Student: An arginine on one of the target's helices sits beside an exposed strand. How does a nanobody approach that site?
The target is an archaeal AsnC family transcriptional regulator: METVYVLINVESGALEPVMKKIAEMKNVKDVAVVTGAYDILARIEGEYITDVLTSVVRGIRQIEGVTYTETLVVVKL
The starting nanobody is: QVQLVESGGGSVQAGGSLRLSCAASGVTSGIDSMGWFRQAPGKQREFVAAIRVGDGRTYYADSVKGRFTITRDNAKNTMYLQMDSLKPEDTAVYYCNADVRERPYGYRTYWGQGTQVTVSS

Predicted structure:
Amino acid sequence: METVYVLINVESGALEPVMKKIAEMKNVKDVAVVTGAYDILARIEGEYITDVLTSVVRGIRQIEGVTYTETLVVVKL
Amino acid sequence: QVQLVESGGGSVQAGGSLRLSCAASGVTSGIDSMGWFRQAPGKQREFVAAIRVGDGRTYYADSVKGRFTITRDNAKNTMYLQMDSLKPEDTAVYYCNADVRERPYGYRTYWGQGTQVTVSS
Repeated sequence: METVYVLINVESGALEPVMKKIAEMKNVKDVAVVTGAYDILARIEGEYITDVLTSVVRGIRQIEGVTYTETLVVVKL
Repeated sequence: QVQLVESGGGSVQAGGSLRLSCAASGVTSGIDSMGWFRQAPGKQREFVAAIRVGDGRTYYADSVKGRFTITRDNAKNTMYLQMDSLKPEDTAVYYCNADVRERPYGYRTYWGQGTQVTVSS
């Protein structure tokens, strides 16, 4: 099981619609509005990291109003 | 600075063809994907077609499958949309976009200014 966090920025006025669409997506386990340089933080889990990166995160970028995503791959120490 | 410039729009009779181009400039680290969207007056912007740069895989909206073809020239960072068998319902402003890699796993979406396509009965 692979876990990533995605930092997301959105256009003005797009916050709630984007959060709702992200929350409905496959493998999204949590989504929160956050303070700082980004608008939304999402936690995504999947069996294979490549599926998460190419399908789930790309799906987030296709949501109207999303302007930037940055994926943080969890490193287990 | 990344810029996307669409061209090739215009007016055509139903059944005709047009070819749209989208040129990307200012890209320093790579493009993950490029795509076409369209918006008719009073309607939401809708997906038309996309191409994934890494493997060349293409995607089409059901309404345009078999009629539109997306291609890309990697050497010029230019994407094309060949539109055949055009119908009046294809009338819209067509926008290209690109997901540009700014960090290893960070992508920013850029949009062009749009080009008008008008299909007459």

Tutor: Numbering each chain sequentially, that is the target's Arg61, near Arg58. The binder's CDR3 loop pairs backbone to backbone with target Thr67, Thr69 and Thr71. All structures and binding effects here come from prediction, not laboratory tests.

Student: The first trial changes binder tyrosine 105 to leucine and arginine 108 to serine. They pack against target Thr71 and Tyr68, respectively. Will the binder engage more strongly?

Tutor: Yes, much more strongly in the prediction, making this the current lead. Leu105 keeps the backbone bond to Thr71 and adds target Leu53, plausibly a good hydrophobic match, while Ser108 only grazes the strand. Binder Arg45 gains a salt bridge to target Glu64, and binder Asp32 loses one to Arg61. Neither mutation can take sole credit.

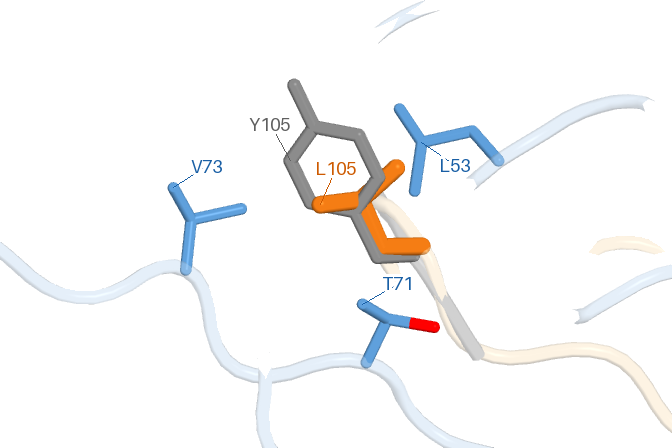
Tyrosine 105 to leucine near target Leu53, Thr71 and Val73, with the old side chain gray, the new orange and the target blue. Here and below, any dashes link polar atoms that lie close in one sampled model; the discussion ignores those that don't recur across predictions.

Student: Characterise aspartate 99 to arginine with glutamate 102 to valine. In CDR3, Asp99 forms a salt bridge with target Arg61, and Glu102 rests on target Tyr68.

Tutor: Very unfavourable: predicted binding suffers, and no reliable pose emerges. Placing an arginine opposite arginines probably causes repulsion, though the valine may contribute.

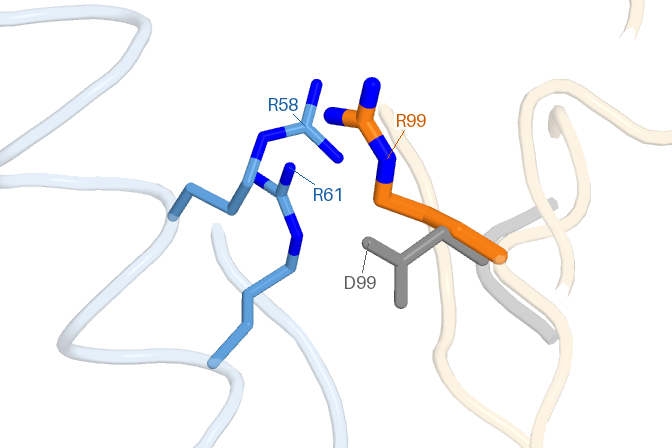
Aspartate 99 to arginine, overlaid on the earlier pose near target Arg58 and Arg61.

Student: Tell me what aspartate 99 to serine with arginine 103 to lysine does to affinity. Their salt bridges are with target Arg61 and Glu70.

Tutor: It lowers predicted affinity sharply. Lys103 keeps its bridge, but Ser99 hardly reaches Arg61, and binder Leu105 leaves Leu53. The missing negative charge is the likelier cause.

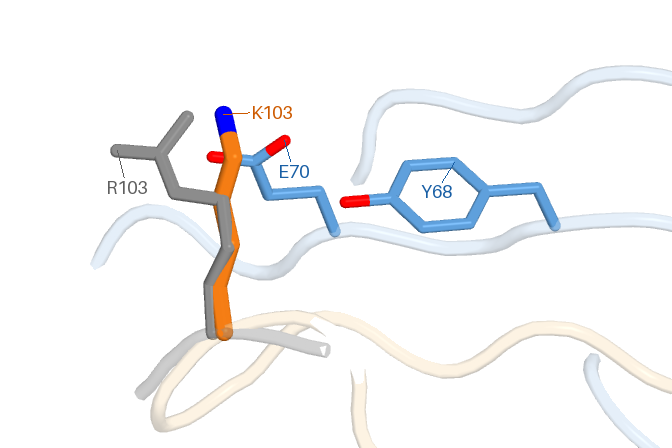
Arginine 103 to lysine near target Tyr68 and Glu70.

Student: In CDR1, Asp32 just brushes target Arg58. Does aspartate 32 to asparagine give a stronger binder than the current lead?

Tutor: No, a far weaker one is predicted, with no dependable pose. The shape is similar, so attraction to the target's arginines may matter even without close contact.

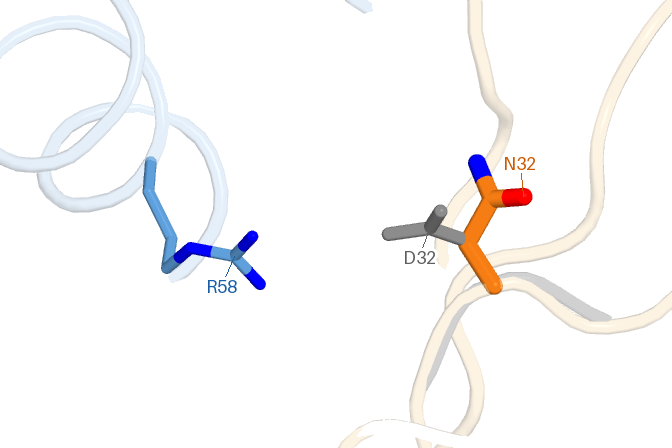
Aspartate 32 to asparagine, overlaid on the earlier pose near target Arg58.

Student: Do aspartate 99 to glutamine and serine 108 to threonine weaken binding? Asp99 pairs with target Arg61, while Ser108 skims target Thr67 and Tyr68.

Tutor: Yes, greatly in the prediction, and the placement is uncertain. Glutamine can hydrogen bond but lacks the charge, which may explain it, although threonine could share the blame.

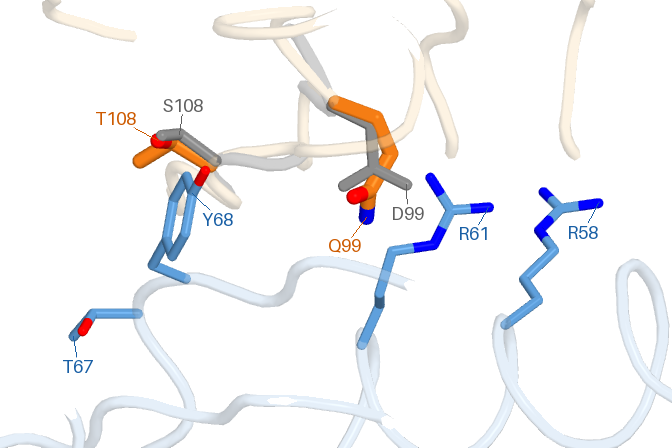
Aspartate 99 to glutamine and serine 108 to threonine near target Arg58, Arg61, Thr67 and Tyr68.

Student: Which way does affinity move with leucine 105 to lysine and glycine 106 to tyrosine? Leu105 contacts target Leu53 and Thr71; Gly106 lightly touches target Tyr68 through Glu70.

Tutor: Steeply downward, by prediction, without a credible pose. Lysine may suit the hydrophobic spot poorly, and tyrosine may crowd the strand.

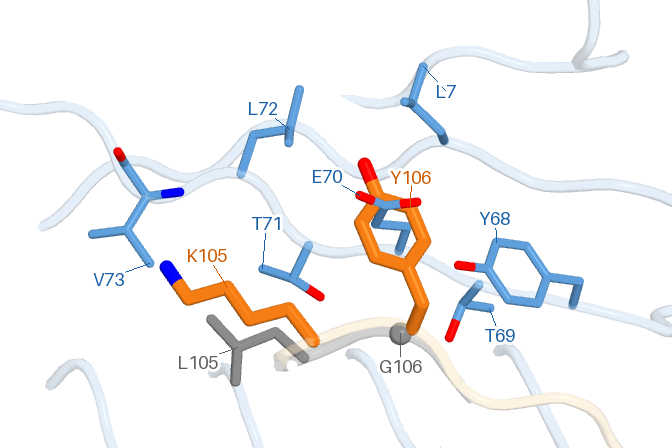
Leucine 105 to lysine and glycine 106 to tyrosine, overlaid on the earlier pose near target Leu7 and Tyr68 through Val73.

Student: Ser108 makes only glancing contact with target Thr67 and Tyr68. Will serine 108 to isoleucine strengthen engagement?

Tutor: No, modelled binding is much weaker, with no settled pose. The original arginine fits here, so branching near the backbone seems a likelier problem than size.

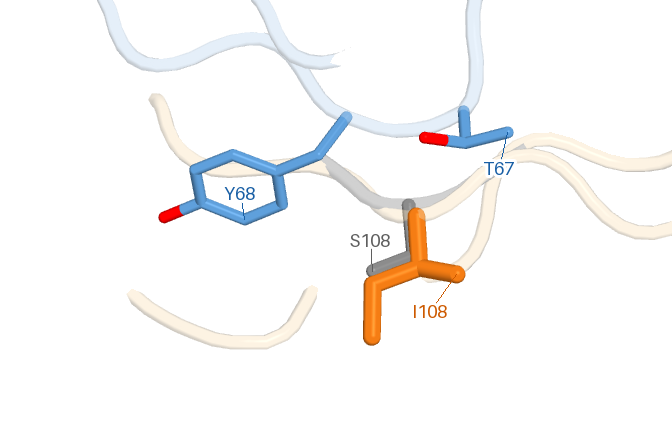
Serine 108 to isoleucine near target Thr67 and Tyr68.

Student: How would you characterise aspartate 32 to leucine, at that light contact with target Arg58?

Tutor: Strongly unfavourable for predicted binding, and no pose is convincing. Like asparagine, leucine removes a charge that probably complements this positive patch.

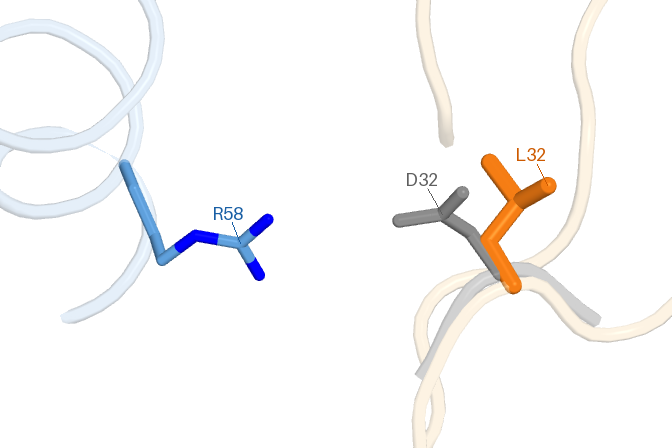
Aspartate 32 to leucine, overlaid on the earlier pose near target Arg58.

Student: What do serine 33 to asparagine and glycine 106 to arginine do to affinity? Ser33 grazes target Arg58, and Gly106 the target strand.

Tutor: They lower computed affinity greatly, leaving the pose unresolved. Arginine may not fit in glycine's place, but the two effects cannot be separated.

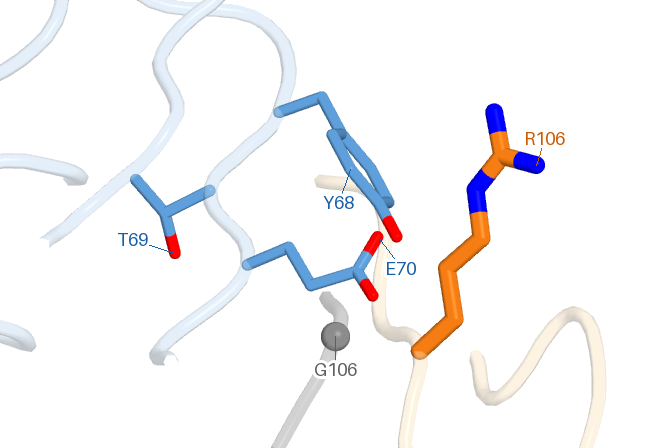
Glycine 106 to arginine, overlaid on the earlier pose near target Tyr68, Thr69 and Glu70.

Student: Is the variant with aspartate 32 to asparagine and arginine 103 to threonine stronger? Asp32 borders target Arg58, and Arg103 pairs with target Glu70.

Tutor: No, it is predicted to be far weaker, without a trustworthy pose. Threonine cannot form the salt bridge, but Asn32 is already damaging alone, so this says little about position 103.

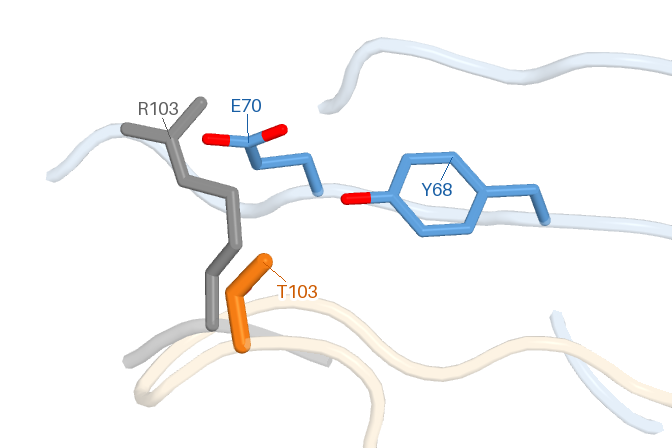
Arginine 103 to threonine near target Tyr68 and Glu70.

Student: Tyr107 in CDR3 lies against target Arg61 and makes a backbone hydrogen bond with Thr69. Does tyrosine 107 to phenylalanine weaken binding?

Tutor: No, predicted binding is stronger, and this becomes the current lead. Phe107 keeps both contacts, so they don't explain the gain. Perhaps the hydroxyl is costly to bury, while the ring suffices for packing against arginine.

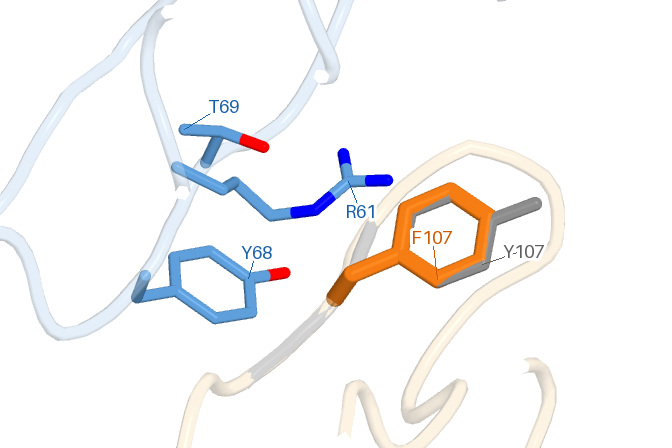
Tyrosine 107 to phenylalanine near target Arg61, Tyr68 and Thr69.

Student: Where does affinity go with glycine 106 to asparagine, which replaces that faint contact with target Tyr68 through Glu70?

Tutor: Far downward in the prediction, with no reliable pose. This isolates position 106, suggesting that the loop needs glycine's small size or backbone freedom.

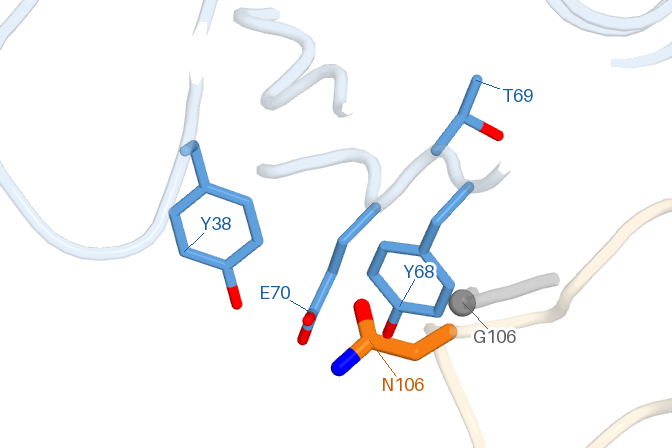
Glycine 106 to asparagine, overlaid on the earlier pose near target Tyr38, Tyr68, Thr69 and Glu70.

Student: In the current lead, Asp32 forms a salt bridge with target Arg58, and Ser108 still skims Thr67 and Tyr68. Will aspartate 32 to threonine with serine 108 to glycine tighten binding?

Tutor: No, expected binding is much weaker, and the pose is uncertain. Losing the acid fits the earlier results, and glycine might also loosen the loop.

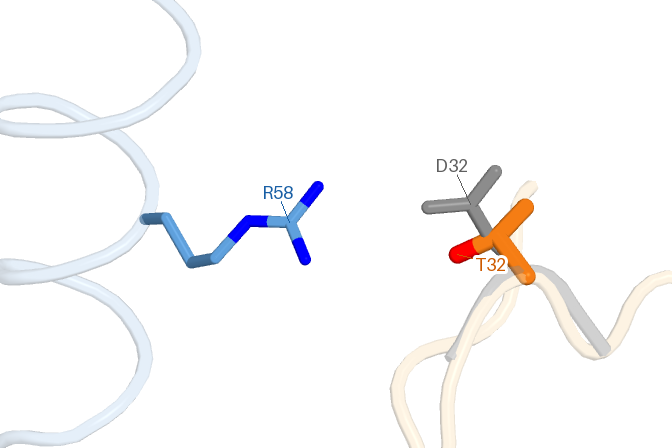
Aspartate 32 to threonine, overlaid on the earlier pose near target Arg58.

Student: Characterise leucine 105 to isoleucine with glycine 106 to serine. Leu105 meets target Leu53 and Thr71, and Gly106 skirts the strand.

Tutor: Highly unfavourable: modelled binding suffers, with no firm pose. Even serine may be too much at 106, though isoleucine's branching could also interfere.

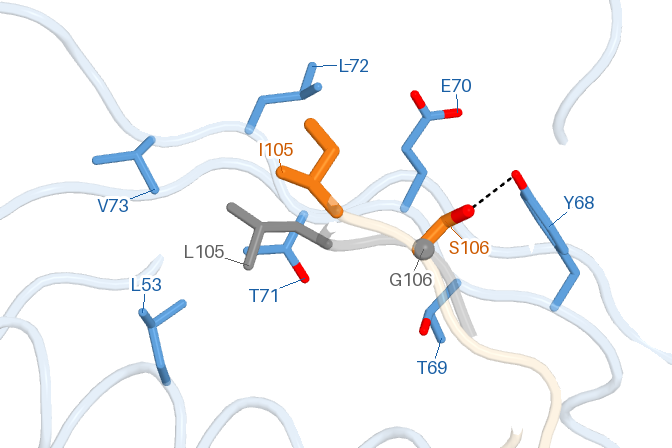
Leucine 105 to isoleucine and glycine 106 to serine near target Leu53 and Tyr68 through Val73.

Student: Tell me what serine 33 to aspartate and threonine 109 to asparagine do to affinity. Ser33 brushes target Arg58, and Thr109 shares a backbone bond with target Thr67.

Tutor: They lower predicted affinity sharply. Yet Asp33 gains a salt bridge to Arg58 and Asn109 keeps the backbone bond, so the contacts don't explain it. Possibly threonine's preference for strand conformations matters.

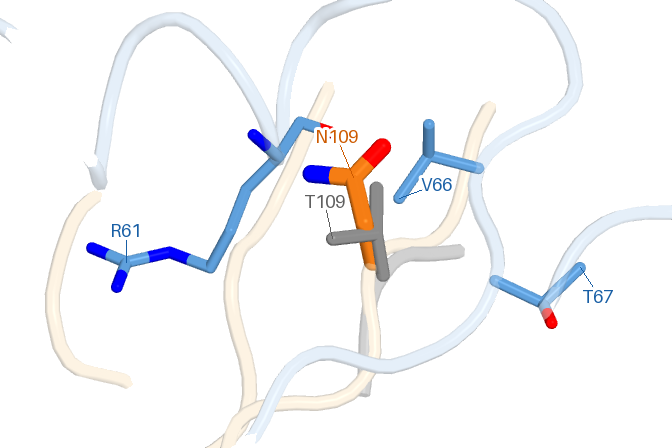
Threonine 109 to asparagine near target Arg61, Val66 and Thr67.

Student: Do serine 33 to threonine and aspartate 99 to glutamate give a stronger binder? Ser33 grazes target Arg58, and Asp99 pairs with Arg61.

Tutor: Yes, stronger by prediction, and both are carried forward. Glu99 bridges to both arginines, while Thr33 still only grazes Arg58. Binder Thr109 now packs against Arg61 and hydrogen bonds to target Val66's backbone. Glutamate's longer reach probably helps, but neither mutation is tested alone.

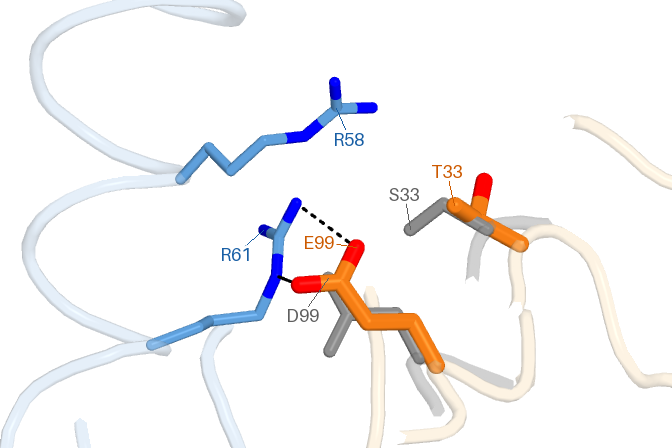
Aspartate 99 to glutamate and serine 33 to threonine near target Arg58 and Arg61.

Student: Which design is best overall?

Tutor: That one, with Thr33, Glu99, Leu105, Phe107 and Ser108. It is predicted to bind far better than the start, with moderate confidence in its interface.
Its sequence is: QVQLVESGGGSVQAGGSLRLSCAASGVTSGIDTMGWFRQAPGKQREFVAAIRVGDGRTYYADSVKGRFTITRDNAKNTMYLQMDSLKPEDTAVYYCNAEVRERPLGFSTYWGQGTQVTVSS

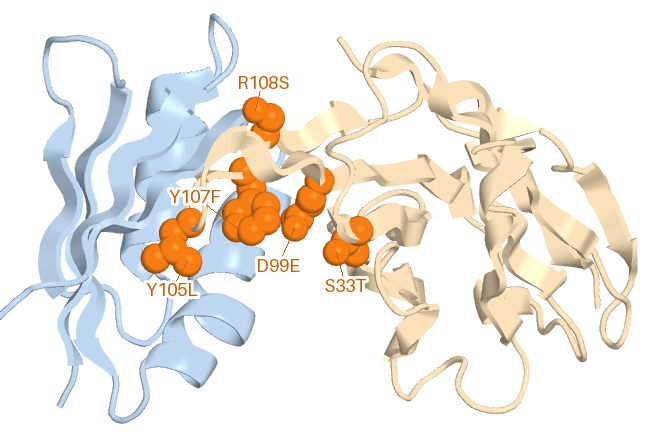
The final complex, with the target pale blue, the binder pale orange and the changed side chains as orange spheres.

Student: So what does this target want?

Tutor: The predictions favor a CDR3 that pairs with the target's strand through binder Leu105, Phe107 and Thr109. Target Arg58 and Arg61 suit a long acid at binder position 99, with an aromatic ring at 107 against Arg61. Binder Arg103 complements target Glu70, while binder Glu102 and Phe37 pack against target Tyr68 and Gln62.

They also favor keeping the binder's Asp32, Gly106 and Ser108, however modest their contacts. Avoid neutral replacements at 32, neutral or positive ones at 99, a side chain at 106, and isoleucine at 108.